# Refining a minibinder against an Actinoplanes nuclear transport factor 2 family protein

The target, a nuclear transport factor 2 family protein from Actinoplanes: MSELASRLVRVLDEKRYDAMASVFTEDAVVATPTGEARGLAALVEKAQTNRPDGVMTQSFLTNQLITVDGATATIDANLLVVFIREGGSSNLFGERYHLTAVRTAHGWRISRVGGTPLWEAPVPDLKRLVP

The starting binder, a 63-residue minibinder: SHHPFLPGLAALVFDTPVEYLVALAKAGGLDTDEYKKKAEKATPDEYMALYREGMRAIIKKKQ

Structure prediction before any mutation:
């Protein structure tokens, strides 16, 4: 379960959108306080559009509280993400993630991700060391 | 490039950074037309100021 949550943030950070199927169910939902999207194809399309090469993230998903009940599990965790933009402002975001996972024939997959933004801070002069 | 942030899960949900700020304003009970106009012309710093205002309005409603 902890590896699945790590894979979620790693595929996004590494822009491995082809690997999102190994993380999400086909009908997965991603929700914010202000809107949601449903379906793996839609999630992949939005990720590709909104996370171009000029945007780099490094995410840390920690302090996981995991509850397993049969073929369903929940994960509550703290997210810290460093958001880095070439030639622009960088930022830290602190959020709480609420994940639901289901067991499938191919292992556990995330069926729902909810996020609650908690805080943010600008990071002036953050230097990107890699292209 | 010079574009505003679409942080975290919002990047999977919304089509544009402007639409995200408008959604924040609506949820926070702020003027959505005003937000749209400001967001369309915002520098990255101005965008983040609008984001903070919208998020604080949403959080205030939960209290």
């Amino acid at each position: 379960m902890s590896e699945l949550a790590s894979r979620l943030v790693r595929v996004l950070d590494e822009k491995r959108y082809d690997a999102m199927a190994s993380v999400f169910t086909e009908d997965a939902v991603v929700a914010t306080p202000t809107g949601e999207a449903r379906g793996l194809a839609a999630l992949v399309e939005k990720a590709q559009t909104n996370r171009p090469d000029g945007v780099m993230t490094q995410s840390f998903l920690t302090n996981q509280l995991i509850t397993v009940d049969g073929a369903t599990a929940t994960i509550d965790a703290n997210l810290l993400v460093v958001f880095i933009r070439e030639g622009g402002s960088s930022n830290l975001f602190g959020e709480r993630y609420h994940l639901t996972a289901v067991r499938t024939a191919h292992g556990w997959r995330i069926s729902r991700v909810g996020g609650t933004p908690l805080w943010e801070a600008p990071v002036p002069d953050l230097k990107r060391l890699v292209p | 490039s010079h574009h505003p942030f679409l942080p975290g899960l919002a990047a999977l949900v919304f089509d544009t950074p402007v639409e995200y700020l408008v959604a924040l304003a609506k949820a926070g009970g702020l003027d959505t037309d005003e937000y749209k106009k400001k967001a369309e012309k915002a520098t990255p710093d101005e965008y983040m100021a609008l984001y903070r205002e919208g998020m604080r309005a949403i959080i205030k409603k939960k209290q």

The site on the target combines strand residues, including Val30, Phe83, Phe93, Tyr97 and Glu120, with helical residues such as Lys46 and Asn50 and a loop bearing Pro33 and Thr34. The binder meets it mainly through its N-terminal loop, its first helix and adjoining loop, and its fourth helix.

All structures and outcomes here come from computation, so they are plausible predictions that no measurement has confirmed. Each trial is built on, and compared with, the best design so far.

## Trial 1: p.Arg52Lys

This swap is predicted to diminish binding, and it is not kept. Arg52, in the binder's fourth helix, packs against target Glu120 and forms a salt bridge with it. Lysine still touches the glutamate but loses the bridge, and the hydrogen bond from binder Asp45 to target Ser89 also disappears. Charge alone seems insufficient: arginine's longer reach and broad guanidinium group probably suit this carboxylate better.

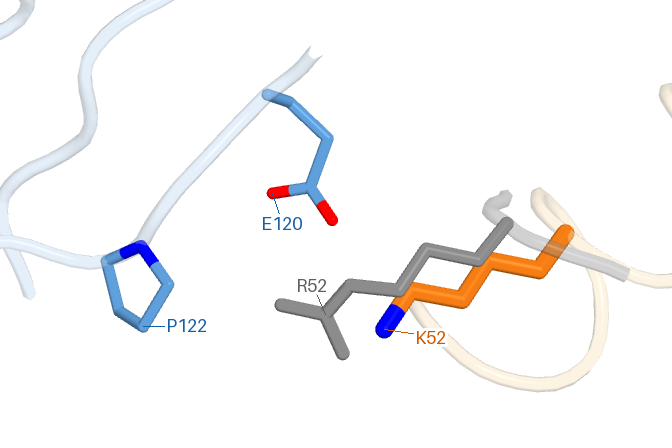
Binder p.Arg52Lys near target Glu120 and Pro122, with the old side chain in gray, the new one in orange and target residues in blue. Each close-up shows one of several predicted models, with close polar atoms joined by dashes; the text goes by what most predictions agree on, which may be fewer bonds.

## Trial 2: p.Ser1Asn

The change is predicted to be neutral, so serine stays. Neither residue makes a steady contact with the target from the binder's N-terminal tip. Exchanging small polar side chains at a loose end plausibly changes little.

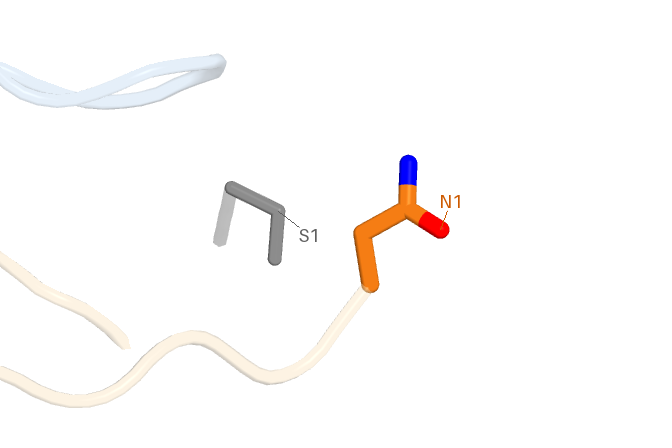
Binder p.Ser1Asn, with the old binder laid onto the new pose and no target residue near enough to draw.

## Trial 3: p.His2Phe + p.Leu24Lys

Together these swaps are predicted to be harmless but bring no gain, and neither is retained. Binder position 2 has no lasting contact as histidine or phenylalanine. In the second helix, Leu24 rests against target Thr34, which lysine only grazes. Binder His3 picks up target Pro52 while Asp45 loses its hydrogen bond to target Ser89, so small gains and losses may cancel.

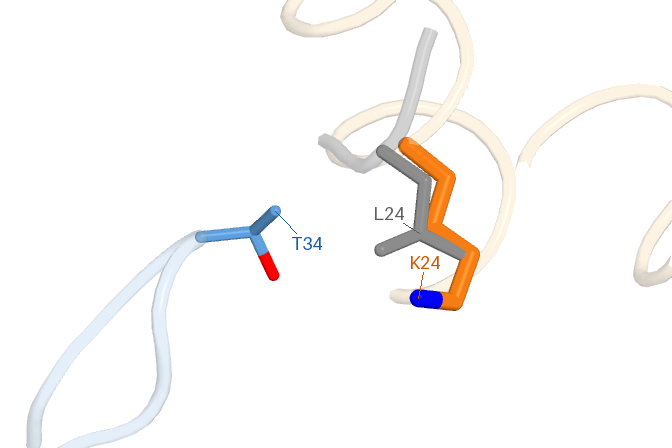
Binder p.Leu24Lys beside target Thr34.

## Trial 4: p.Pro4Met + p.Ala27Ile

The pair comes out level in the prediction and is set aside. Pro4, in the binder's N-terminal loop, brushes target Arg85, whereas methionine finds no steady partner. In the second helix, the larger isoleucine turns Ala27's faint contact with target Thr34 into real packing. Added contact evidently need not improve a design as a whole.

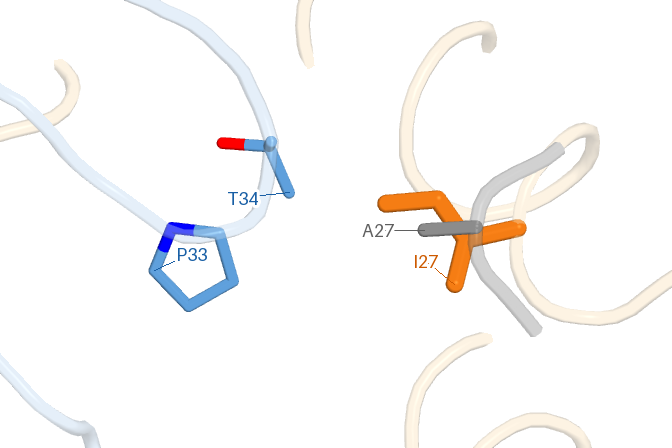
Binder p.Ala27Ile near target Pro33 and Thr34.

## Trial 5: p.Leu9Ile + p.Leu12Lys

This combination is expected to reduce affinity sharply and is dropped. Both leucines belong to the binder's first helix. Leu9 nestles against target Val30, Tyr97, Val113 and Gly114, and binder Leu12 against target Leu12, Val30 and Ala47.

The variant cannot be placed on the target with confidence. Lysine would bring a charge into nonpolar surroundings, and isoleucine, branching close to the backbone, may fit poorly where leucine sat. Either or both could be responsible.

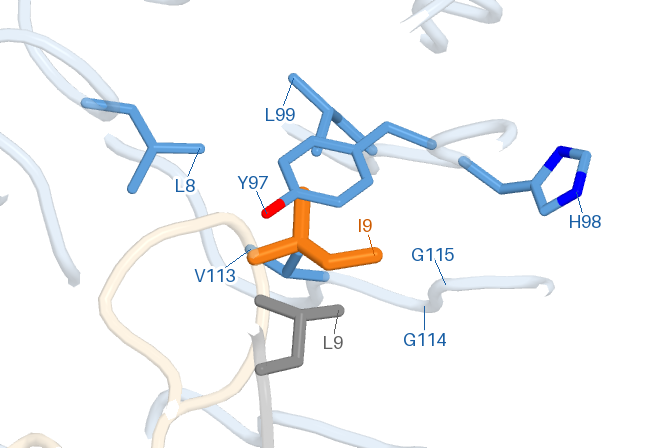
Binder p.Leu9Ile laid onto the earlier design's pose, near target residues including Tyr97, Val113 and Gly114.

## Trial 6: p.Ala10Phe + p.Ile58Pro

The variant comes out behind in the prediction and goes no further. Binder Ala10, in the first helix, lightly touches target Thr32, and Ile58, in the fourth, lightly touches target Thr34. No reliable binding pose emerges after the swaps, and such faint original contacts do not explain why. Phenylalanine may crowd the interface, or proline, which lacks a backbone amide hydrogen, may disrupt its helix.

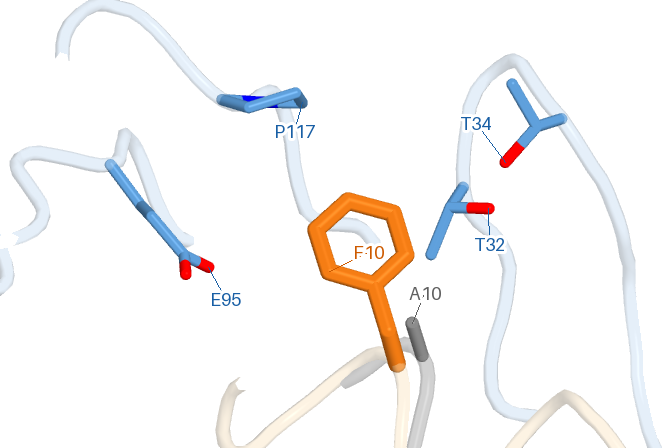
Binder p.Ala10Phe near target Thr32, Thr34, Glu95 and Pro117.

## Trial 7: p.Pro7Lys + p.Arg52Leu

These swaps are predicted to be strongly deleterious, and both are discarded. Binder Pro7 lies against target Phe93 just before the first helix, while Arg52 pairs with target Glu120. The variant's position on the target is uncertain. Leucine cannot form the salt bridge, and lysine replaces a compact, rigid ring with a flexible, charged chain, but their separate costs are unknown.

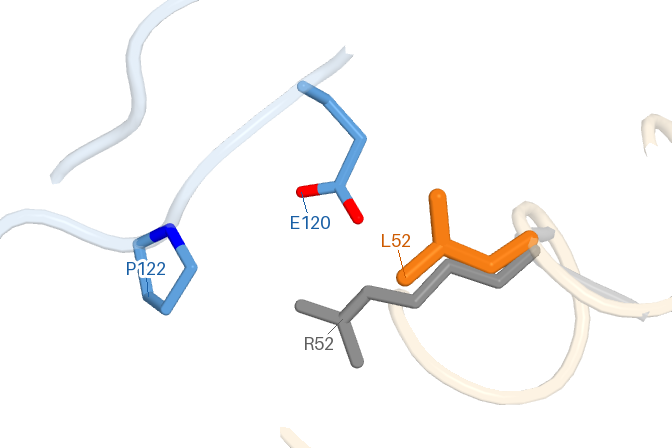
Binder p.Arg52Leu laid onto the earlier design's pose, near target Glu120 and Pro122.

## Trial 8: p.Asp15Tyr

This single swap is predicted to diminish binding greatly, so aspartate remains. Asp15, in the loop after the binder's first helix, forms a salt bridge with target Lys46. With tyrosine there, the model settles on no trustworthy arrangement of the complex. The lost charge pair probably contributes, and the bulky ring may also be hard to accommodate.

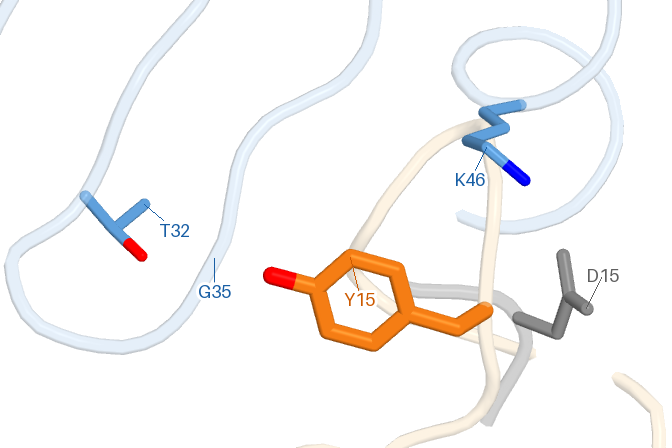
Binder p.Asp15Tyr laid onto the earlier design's pose, near target Thr32, Gly35 and Lys46.

## Trial 9: p.Asp15Gly + p.Tyr51Asn

The pair is predicted to be harmful and is not carried forward. Glycine gives up the salt bridge and only skims target Lys46 and Asn50. In the binder's fourth helix, Tyr51 leans on target Phe93, a contact the shorter, polar asparagine does not maintain.

Either loss could matter. Still, this variant suffers less than p.Asp15Tyr, which suggests that tyrosine's problem went beyond the missing charge.

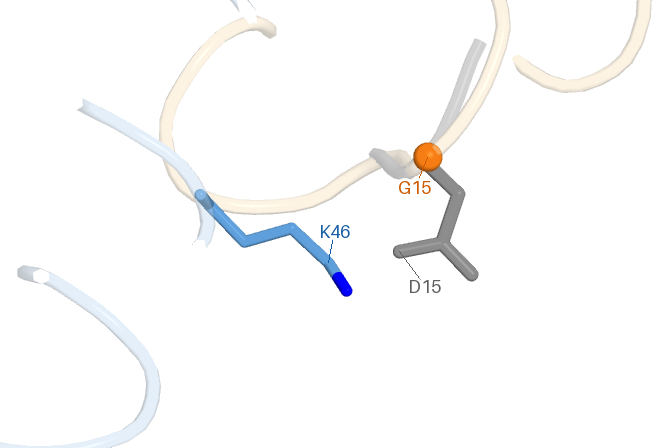
Binder p.Asp15Gly beside target Lys46.

## Trial 10: p.Pro7Leu

Leucine here comes out far behind in the prediction, and proline stays. The binder loses its well-defined placement, in which Pro7 packed against target Phe93. Because leucine is also nonpolar, hydrophobicity alone seems not to be enough. Proline's compact shape or its restraint of the backbone may position the first helix, an idea that also fits the result of trial 7.

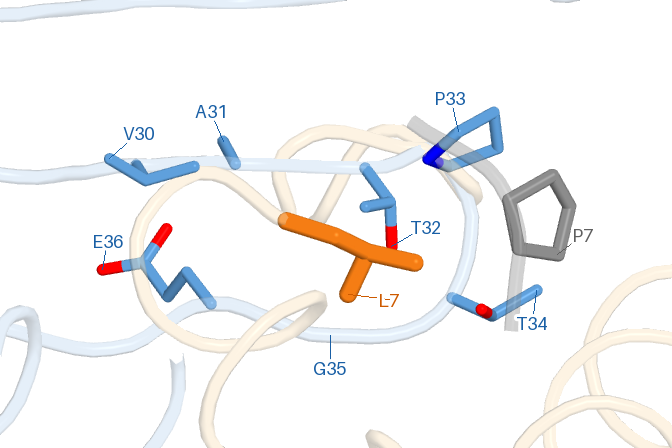
Binder p.Pro7Leu laid onto the earlier design's pose, near the target stretch from Val30 to Glu36.

## Trial 11: p.Phe14Tyr

This swap is expected to enhance affinity, and the variant becomes the best design so far. Phe14, just past the binder's first helix, packs against target Thr34 while its backbone hydrogen-bonds to target Asn50. Tyrosine preserves that backbone bond and adds hydrogen bonds to target Thr34 and to the backbone of Thr34 and Gly35. The likely lesson is that an aromatic ring ending near polar groups can profit from a hydroxyl with little change of shape.

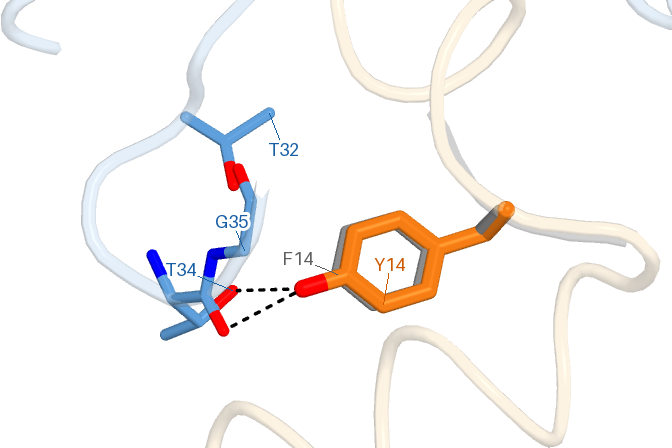
Binder p.Phe14Tyr near target Thr32, Thr34 and Gly35.

## Trial 12: p.His2Asn + p.Leu6Met

The pair is predicted to be beneficial, and both swaps join Tyr14 in the best design so far. In the binder's N-terminal loop, His2 now brushes target Arg85, whereas asparagine has no steady contact. Methionine packs against target Asn50 just as Leu6 did.

The gains appear in their neighbors: binder His3 reaches target Pro52, and Phe5 adds target Val55 and Asn91. The loop may be settling more snugly, though neither swap can be credited alone.

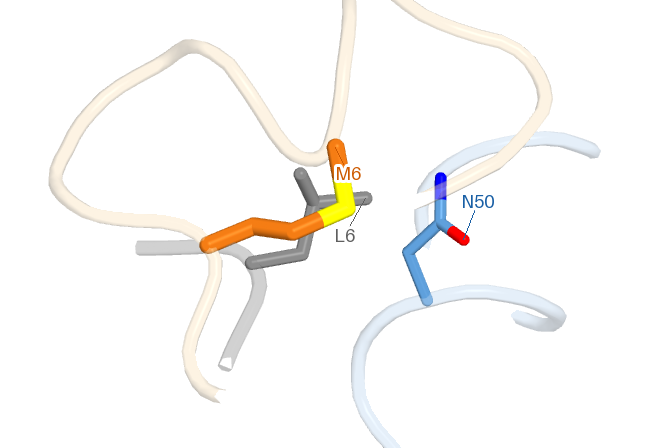
Binder p.Leu6Met beside target Asn50.

## Trial 13: p.Leu9Glu + p.Ile58Trp

This variant is predicted to be very harmful and is abandoned. Glutamate gives up binder Leu9's packing against target Val30, Tyr97, Val113 and Gly114, and puts a negative charge close to target Glu95. Tryptophan packs against target Pro33, where Ile58 only grazed Thr34, while the binder's N-terminal loop sheds contacts. Lost hydrophobic packing and charge repulsion at position 9 are the likeliest causes, although the pairing prevents a firm assignment.

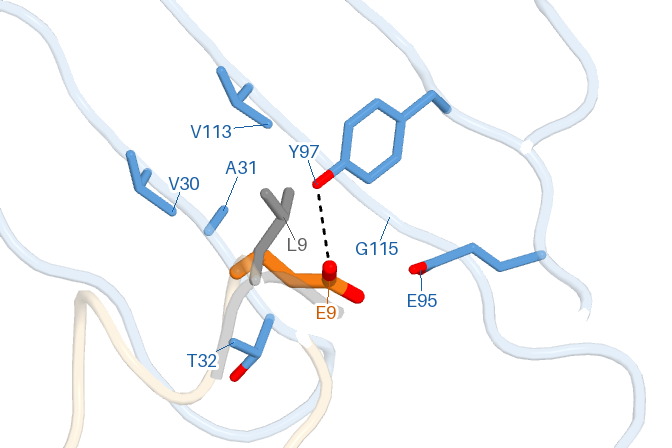
Binder p.Leu9Glu among target residues including Val30, Glu95, Tyr97 and Val113.

## Trial 14: p.Pro17Lys

The swap is expected to reduce affinity and is not adopted. Pro17, early in the binder's second helix, makes only a glancing contact with target Asn50, and lysine makes no steady one. The notable losses are distant, including backbone hydrogen bonds from binder His3 to target Arg85 and from binder Gly8 to target Glu95. Local contacts explain little here; proline may help hold the preceding segment in register.

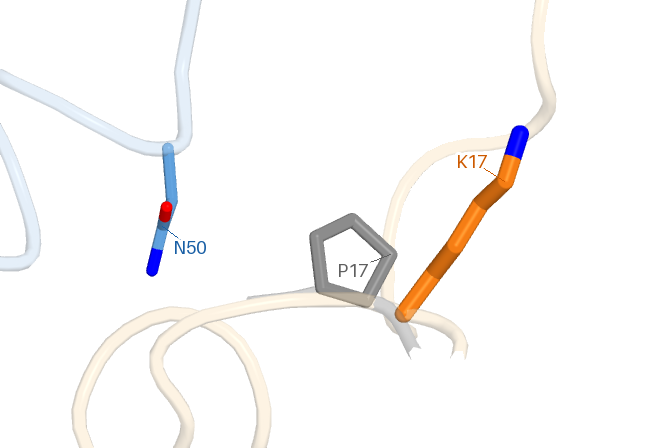
Binder p.Pro17Lys near target Asn50.

## Trial 15: p.Phe5Glu

Glutamate is predicted to be deleterious, so phenylalanine is retained. From the binder's N-terminal loop, Phe5 packs against target Val55, Phe83, Arg85, Ser89, Ser90 and Asn91. Glutamate keeps Val55 and Phe83 but shifts toward target Arg51 and Pro52, without forming a salt bridge. Despite the nearby arginines, this spot appears to prefer a broad nonpolar ring to a negative charge.

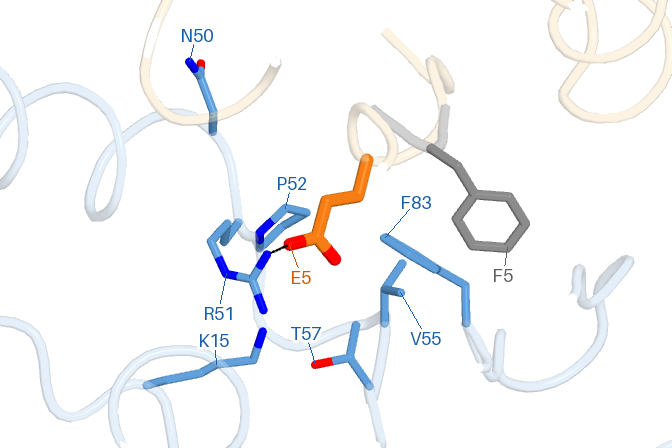
Binder p.Phe5Glu near target residues including Arg51, Pro52, Val55 and Phe83.

## Trial 16: p.His3Met

This swap is predicted to be neutral, and histidine stays. Both residues pack against target Pro52 from the binder's N-terminal loop, and both hydrogen-bond through their backbone to target Arg85. A main-chain bond needs no particular side chain, and methionine can supply similar packing, which probably explains the tolerance.

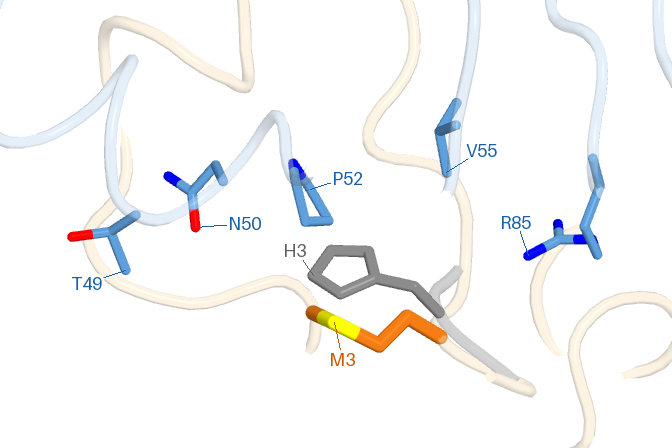
Binder p.His3Met near target residues including Pro52, Val55 and Arg85.

## Trial 17: p.Gly8Gln

Glutamine is predicted to boost binding and is carried forward. Gly8, at the start of the binder's first helix, offers only a backbone hydrogen bond to target Glu95. In its place, glutamine packs against target Leu12 and hydrogen-bonds to target Asp13, Thr57 and Ser59. Its amide can both donate and accept hydrogen bonds, which seems well suited to polar groups that glycine could not reach.

Binder Ser1 and His3 also gain hydrogen bonds, while Ala11 and Val13 give up some packing.

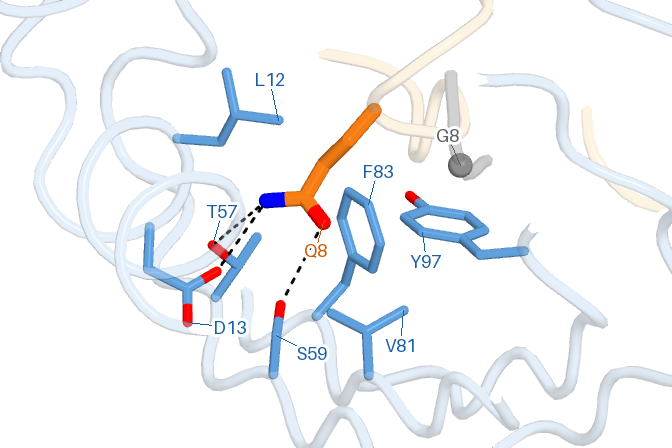
Binder p.Gly8Gln among target residues including Leu12, Asp13, Thr57 and Ser59.

## The resulting design

The best design overall carries p.His2Asn + p.Leu6Met + p.Gly8Gln + p.Phe14Tyr. It comes out far ahead of the starting binder in the prediction, and its interface is modelled with confidence.

Final sequence: SNHPFMPQLAALVYDTPVEYLVALAKAGGLDTDEYKKKAEKATPDEYMALYREGMRAIIKKKQ

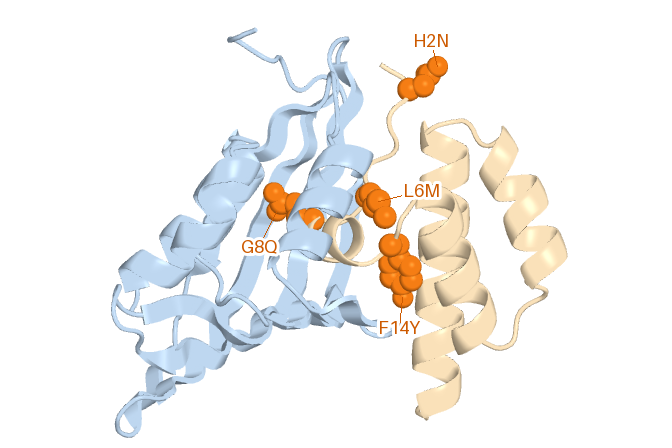
The whole final complex, with the target in pale blue, the binder in pale orange and side chains that differ from the start as orange spheres.

## What this target wants from a binder

The predictions favor a nonpolar anchor made of binder Phe5, near target Val55 and Phe83, and binder Leu9 and Leu12, around target Val30. The leucines were changed only in paired swaps, so their individual importance is inferred. Binder Pro7, Met48 and Tyr51 cover target Phe93.

Around this anchor, the predictions favor well-placed polar groups: glutamine at binder position 8 for target Asp13, Thr57 and Ser59, and tyrosine at 14 for target Thr34 and Gly35. They also support aspartate at 15 for target Lys46 and arginine at 52 for target Glu120. Asn2 and Met6 are favored as a pair, while position 3 accepts histidine or methionine.

The changes to avoid, according to these predictions, are putting charge into the nonpolar anchor, breaking either salt bridge, adding bulk at position 15, and replacing binder Pro7 or Pro17, whose value may lie in shaping the backbone.